The target is a DUF1569 domain-containing protein from Bacteroidota.

Target sequence: MQEIDKQILRLESYKASEKQLNISISNAPISWHIYHSLMVIIEVCKALKKSSPDEYKPNFNFKRIYIFLLGKFPRGKVRAPSSVNQKESASVEEINKLMIEAKDLIQSSLTIHKNANFKHPIFGILNKKQTHEFLVLHTQHHIKIIEDILLS

Starting binder sequence: MPSSRERLLDELEAAIDRLKRAEDAEEAEEAFMRLLRRDPGLRALFAAIMGAMFDDDEESLRRAIARLRRQQ

The predicted pose of the binder on its target:
């Protein structure tokens, strides 16, 4: 089981707490963090699948190197693409649909070309492997926020 | 004679130069990460510089290195 699959299961386990909020930790309730994590997975996997592998030109990016070396996102320094930040919250029914879609898109993204790519505004151009690492780190970031809200 | 910190700064800057000159950027990035993982002194120095910086681009990193050299 890939790490991202374990993370989706973990997000699923937090659905029962979806209305919890702690403004000292986040201005958004747990439901938004679940929703946002799933939407980023979906939209990034879609972008990866729509990309042109022939257009991938590897480059280095010190922020990407630092974050991947650190193994976690610092809070407030990394942002999802703006298209995924437009929705404020989601119902449990909507979250359930997004979980199914996210699992499907992750699975289908495993067999695409290695040079499928995703353009991140901070991390630069990511190939398939780097994009999956980004998704794990981004999802981890929101899971840690959820867990801080639950422990507060 | 250069201090321990001066030697680490020299090594870090040389590693950055190798990264920038490499033909295979992906392999070079992986090699740079392996170097930092295996060398706690370099890893700590790089992490301290990156963690203290507001901007994290190469120009900012090289300016931070230059500042640290002047502090000895």
């Amino acid at each position: 089981m890939q790490e991202i699959d374990k993370q989706i299961l973990r997000l699923e386990s937090y659905k029962a707490s979806e209305k919890q909020l702690n403004i000292s930790i986040s201005n958004a309730p747990i439901s938004w963090h679940i929703y946002h994590s799933l939407m980023v997975i979906i939209e990034v996997c879609k972008a990866l699948k729509k990309s042109s592998p022939d257009e991938y030109k590897p480059n280095f990016n010190f922020k990407r190197i630092y974050i991947f070396l650190l193994g976690k996102f610092p809070r407030g320094k990394v942002r999802a693409p703006s298209s995924v930040n437009q929705k404020e919250s989601a119902s449990v029914e909507e979250i359930n649909k997004l979980m199914i879609e996210a699992k499907d898109l992750i699975q289908s993204s495993l067999t695409i070309h290695k040079n499928a790519n995703f353009k991140h505004p901070i991390f630069g151009i990511l190939n398939k492997k780097q994009t999956h690492e980004f998704l794990v780190l981004h999802t981890q970031h929101h899971i840690k926020i959820i867990e801080d809200i639950l422990l507060s | 004679m250069p201090s321990s910190r001066e030697r680490l700064l020299d090594e870090l800057e040389a590693a950055i130069d190798r990264l920038k000159r490499a033909e295979d950027a992906e392999e070079a990035e992986e090699a740079f990460m392996r170097l930092l993982r295996r060398d706690p002194g370099l890893r700590a120095l790089f992490a301290a510089i990156m963690g203290a910086m507001f901007d994290d681009d190469e120009e900012s990193l090289r300016r931070a290195i230059a500042r640290l050299r002047r502090q000895q």

Nothing was measured in the lab: the structures were predicted, and each effect was judged by the model's score for the interface.

The first design put alanine in place of the binder's Lys20 and phenylalanine in place of Glu29, and it was a far poorer predicted binder than the start. Lys20 had rested against target Phe60, while Glu29 had formed a salt bridge with target Arg64 and touched Ile65. The new binder could not be placed reliably. Losing that charge pair may have mattered, but so may shortening Lys20.

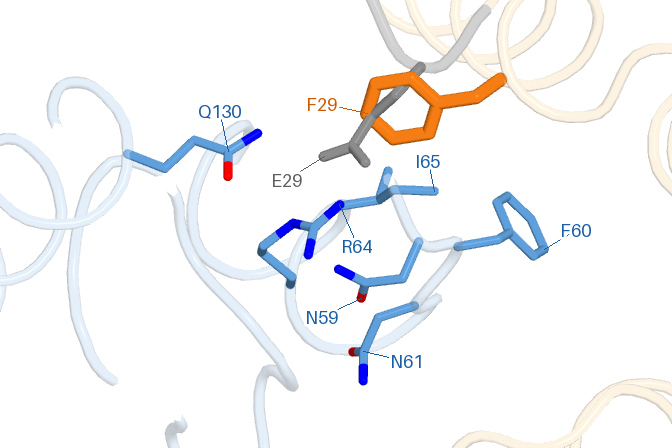
Phenylalanine in place of Glu29 near target Phe60, Arg64 and Ile65, with the old side chain gray, the new one orange and target residues blue. The close-ups each come from a single predicted structure, whose polar contacts are dashed; a bond that most other predictions lack is treated as absent in the text.

Glutamate in place of Met33, with phenylalanine in place of Met50, was predicted to weaken binding. Met33 had lain against target Phe68 and Leu69, and Met50 against Phe62 and Tyr66. The new binding position was uncertain, though a charge would plausibly sit badly among such nonpolar neighbors.

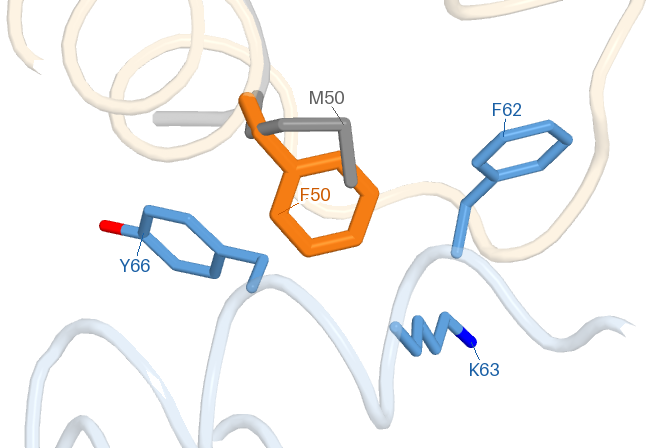
Phenylalanine in place of Met50, with target Phe62, Lys63 and Tyr66.

Methionine in place of Glu30 and alanine in place of Glu58 gave a design inferior by the score. Glu30's salt bridge to target Lys129 disappeared, and methionine found no lasting partner. Ala58 and binder Phe32 gained contact with target Phe62, but such gains apparently did not make up for the lost charge pair.

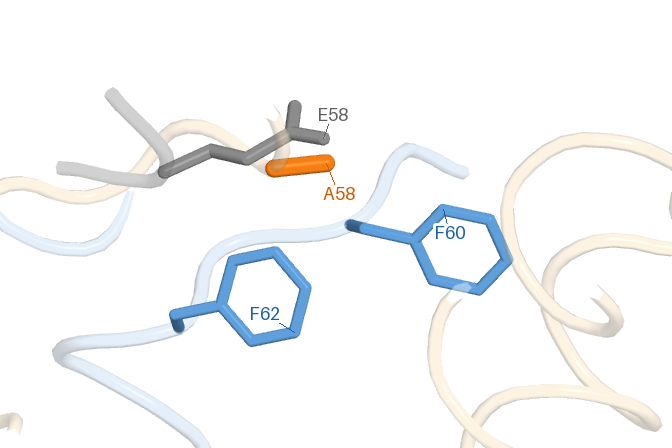
Alanine in place of Glu58, beside target Phe60 and Phe62.

The next design had tyrosine in place of Glu29, leucine in place of Phe46 and methionine in place of Leu61. These were expected to reduce affinity greatly, and no dependable arrangement emerged. The salt bridge to target Arg64 was again sacrificed, along with the ring that had spanned target Phe62, Ile65 and Tyr66. Leu61 had also touched Phe62, so blame could not be assigned.

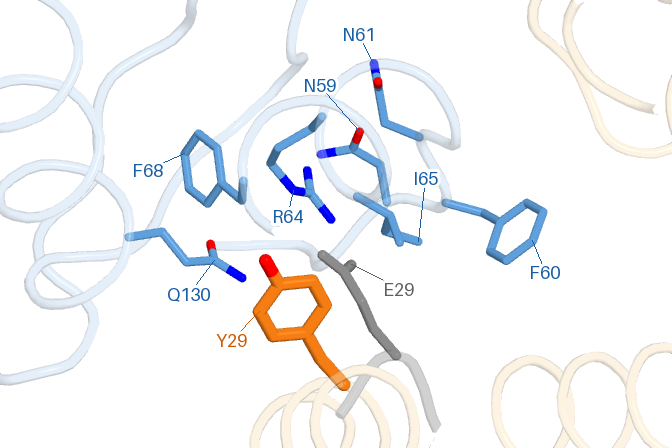
Tyrosine in place of Glu29, with target Phe60, Arg64, Ile65 and Gln130.

Leucine in place of Met50 and glutamate in place of Asp56 were together predicted to be deleterious. The old residues had met target Phe62 and Tyr66, and Lys63, respectively. Both replacements conserved chemistry while altering shape or reach, but the modelled complex was too uncertain to show which mattered.

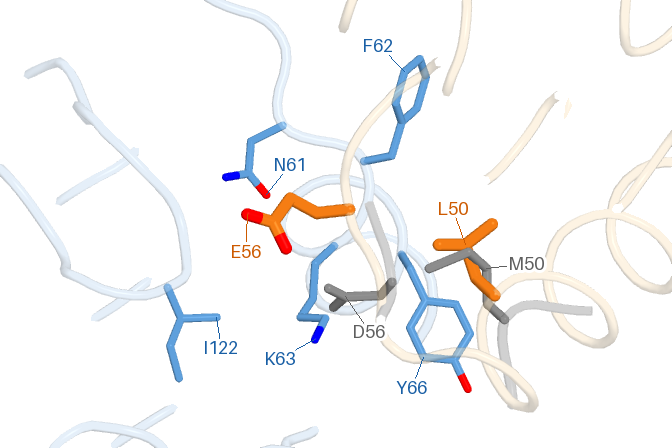
Leucine in place of Met50 and glutamate in place of Asp56, near target Phe62, Lys63 and Tyr66.

A design with tryptophan in place of Ile16, glutamine in place of Leu36 and aspartate in place of Phe54 was a poorer predicted binder. Ile16 had touched target Phe62 and Leu36 target Leu69, whereas Phe54 had no regular partner. Added bulk or polarity at those nonpolar contacts could have been responsible, though no trustworthy structure showed it. The starting binder remained the working design.

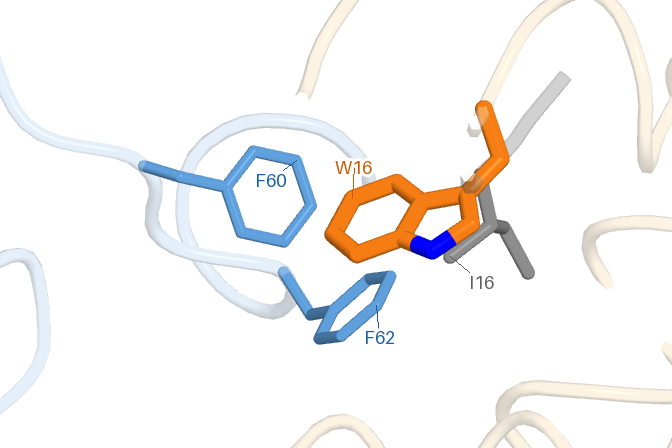
Tryptophan in place of Ile16, near target Phe60 and Phe62.

Alanine in place of Glu26 and glycine in place of Asp56 were predicted to strengthen binding, and both entered the working design. Position 26 gave up a hydrogen bond to target Asn127 and merely grazed Tyr56 and Pro58. In the loop, Asp56's contact with target Lys63 dwindled to a light touch on Phe62 and Lys63. Meanwhile, binder Phe32 reached target Phe62 and Met33 reached Ile65, suggesting that smaller edge residues let the nonpolar surfaces settle together.

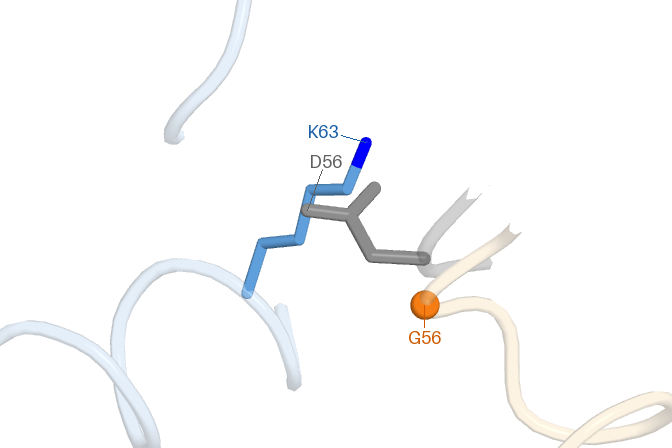
Glycine in place of Asp56, beside target Lys63.

Phenylalanine in place of Met33 and methionine in place of Ala47 were predicted to be neutral and were not kept. Phe33 retained methionine's partners, target Ile65, Phe68 and Leu69. Met47 extended beyond target Tyr66 to Leu69 and Leu70, but the wider contact brought no net gain.

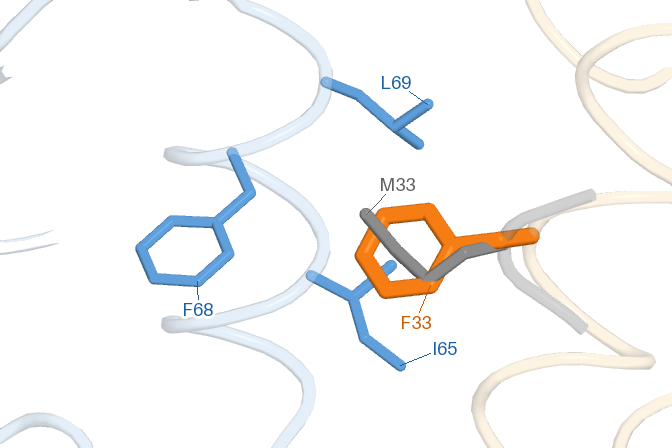
Phenylalanine in place of Met33, against target Ile65, Phe68 and Leu69.

With leucine in place of Met33 and isoleucine in place of Ala47, the binder was superior by the score and became the working design. These residues touched the same target residues as Phe33 and Met47 had, so the advantage may have lain in how branched aliphatic side chains fitted. Binder Arg37 also gained a hydrogen bond to the backbone of target Phe68, and Phe54 met Tyr66, although Phe32 left Phe62.

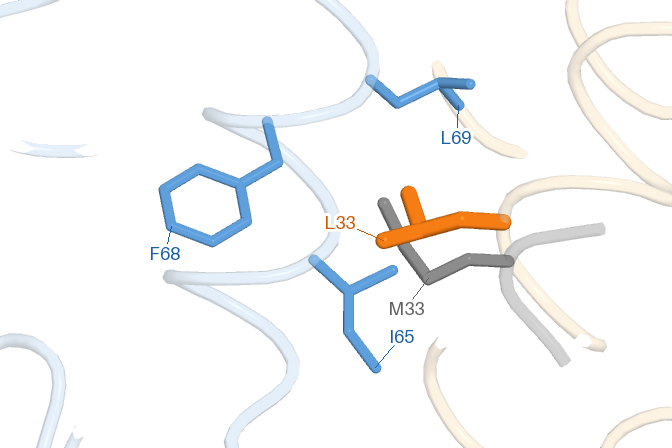
Leucine in place of Met33, against target Ile65, Phe68 and Leu69.

Methionine in place of Ala25 and phenylalanine in place of Asp55 made a much poorer predicted binder. Met25 kept alanine's contacts with target Pro58 and Phe60. Asp55 had only brushed target Lys63, whereas Phe55 lay against Lys63, Ile67, Lys77 and Val78, and binder Phe54 lost Tyr66. The contacts did not explain so large a drop, though bulk at either edge may have disturbed the fit.

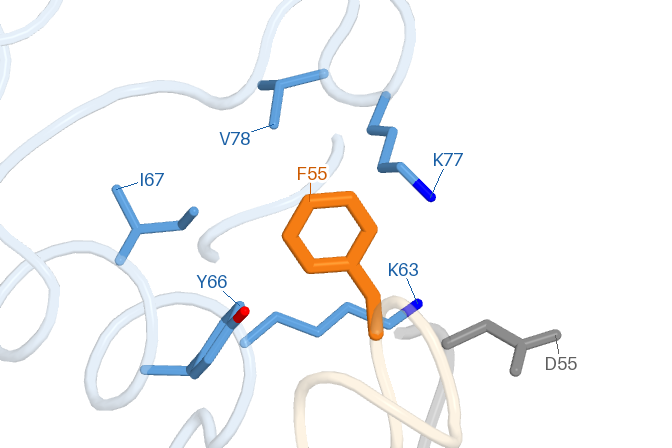
Phenylalanine in place of Asp55, among target Lys63, Tyr66, Ile67, Lys77 and Val78.

Proline in place of Glu6, serine in place of Gly51 and threonine in place of Asp57 were expected to enhance affinity, and all were carried forward. Position 6 had no persistent target contact before or after, Ser51 skimmed target Tyr66 as glycine had, and position 57 lost a faint contact with Phe62. The contacts offered no explanation; an effect on the binder's own fold or charge was possible.

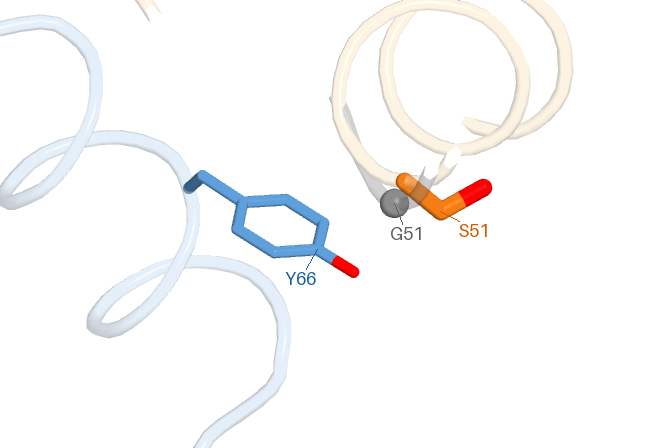
Serine in place of Gly51, near target Tyr66.

Glutamine in place of Ser51 and aspartate in place of Phe54 left predicted binding about the same and were not adopted. Gln51 leaned on target Tyr66 and hydrogen-bonded to it. Position 54, by then without a regular partner, bonded to target Lys63 through a backbone hydrogen bond, and Gly56 made another with Phe62. Binder Ala28 lost target Phe60. The new polar bonds may have only repaid the cost of displacing water.

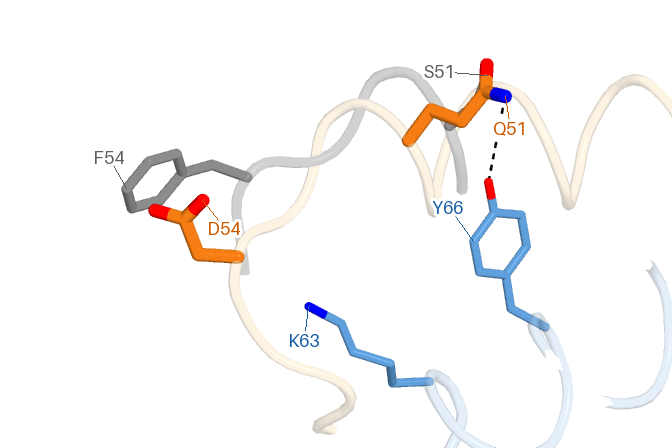
Glutamine in place of Ser51 and aspartate in place of Phe54, with target Lys63 and Tyr66.

Tryptophan in place of Arg37 and tyrosine in place of Arg43 were predicted to weaken binding sharply. Arg37 had bonded to the backbone of target Phe68 and formed a salt bridge with Glu133; tryptophan only rested on Leu69. Tyr43 kept arginine's contact with target Leu69 and added a hydrogen bond to its backbone, while binder Leu33 lost Phe68. Removing Arg37's polar interactions seemed the likeliest cause, though it was not tested alone.

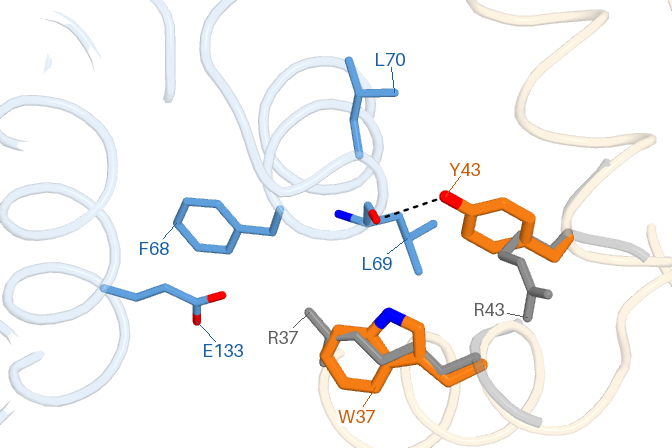
Tryptophan in place of Arg37 and tyrosine in place of Arg43, near target Phe68, Leu69 and Glu133.

Asparagine in place of Asp24, with valine in place of Leu61, was inferior by the score. Neither residue at position 24 held a target contact. Val61 still touched target Phe62, but its surroundings rearranged: binder Ile16 and Phe32 gained Phe62, Leu19 lost it, and Ala25 and Ala28 lost Phe60. The shorter valine may have shifted how both target rings were seated.

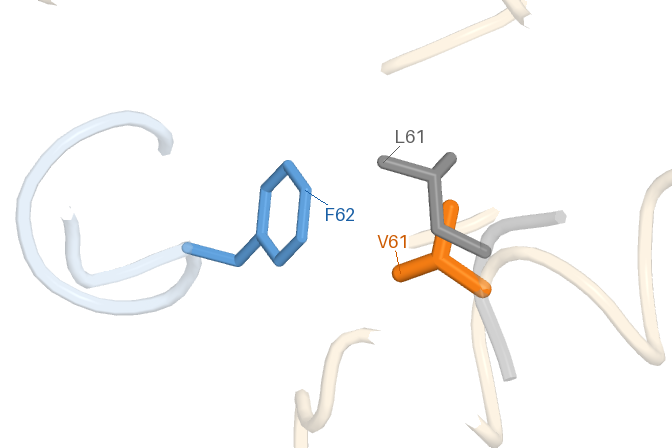
Valine in place of Leu61, beside target Phe62.

Combining asparagine in place of Asp24, glutamine in place of Ser51 and aspartate in place of Phe54 was predicted to be neutral. Gln51 again touched and hydrogen-bonded to target Tyr66, Asp54 only grazed Lys63, and Asn24 stayed out of contact. Since adding Asn24 to this pair made no evident difference, Val61 became the likelier cause of the preceding loss.

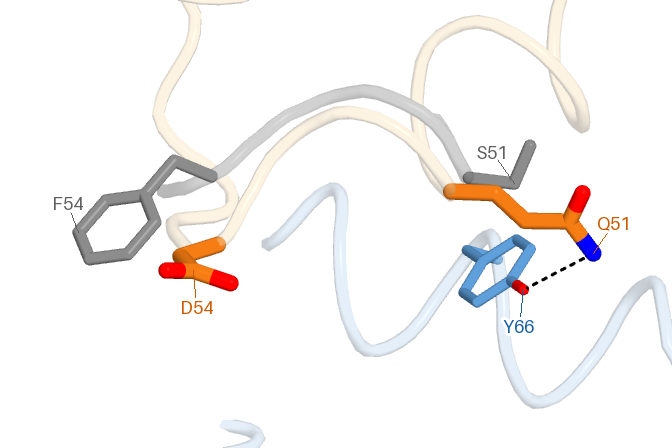
Glutamine in place of Ser51 and aspartate in place of Phe54, with target Tyr66.

Asparagine in place of Asp24 and aspartate in place of Phe54 were expected to leave affinity essentially unchanged, and the working design stood. Asn24 still had no target partner, while Asp54 made a backbone hydrogen bond with target Lys63. The outcome was alike with or without Gln51, suggesting that its bond to Tyr66 contributed little.

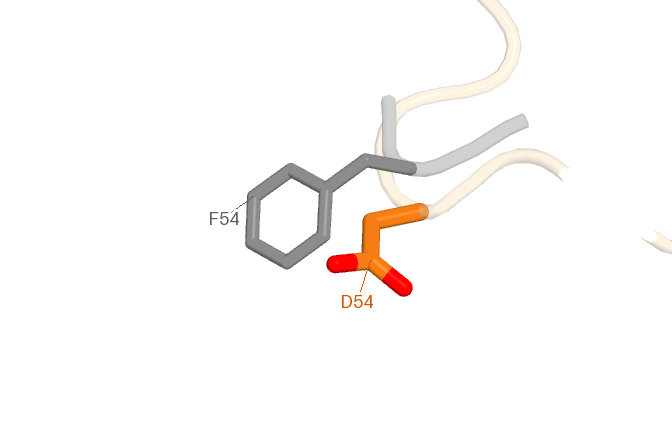
Aspartate in place of Phe54, with no target residue near enough to be drawn.

The best design overall was thus that working design, carrying Pro6, Ala26, Leu33, Ile47, Ser51, Gly56 and Thr57. It was a far better predicted binder than the start, with a confidently modelled interface.

Final sequence: MPSSRPRLLDELEAAIDRLKRAEDAAEAEEAFLRLLRRDPGLRALFIAIMSAMFDGTEESLRRAIARLRRQQ

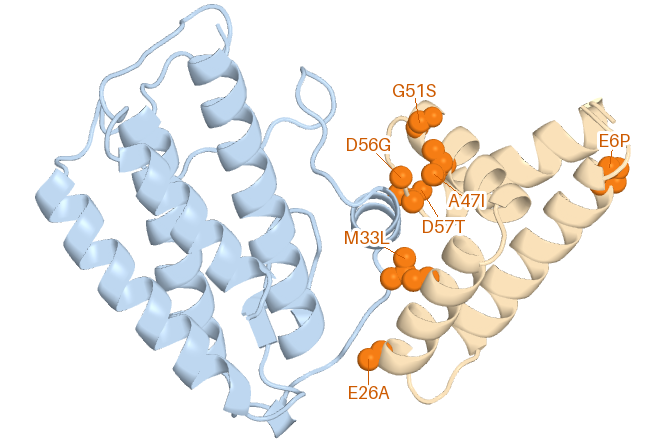
The final complex, with the target pale blue, the binder pale orange and side chains that differ from the start as orange spheres.

The predictions favored nonpolar cover for target Phe60, Phe62, Ile65, Tyr66, Phe68, Leu69 and Leu70. Binder Leu19, Lys20, Ala25 and Ala28 covered Phe60, while Leu19, Phe46, Met50 and Leu61 surrounded Phe62. Along the same target helix, the preferred combination was branched Leu33 and Ile47, beside Phe32, Leu36 and aromatic Phe46. Around this patch, the predictions favored complementary charges: binder Glu29 for target Arg64, Glu30 for Lys129, and Arg37 for Glu133 and the Phe68 backbone. Small residues suited binder positions 26 and 56, while 24, 51 and 54 tolerated the polar replacements tried.

Because replacements always came in groups, the cautions are inferences. The predictions argued against trading those salt bridges for hydrophobic side chains, placing polar groups at 33 or 36, replacing Met50, shortening Leu61, or adding bulk at 25 and 55 together. Extra contacts alone did not reliably improve predicted binding.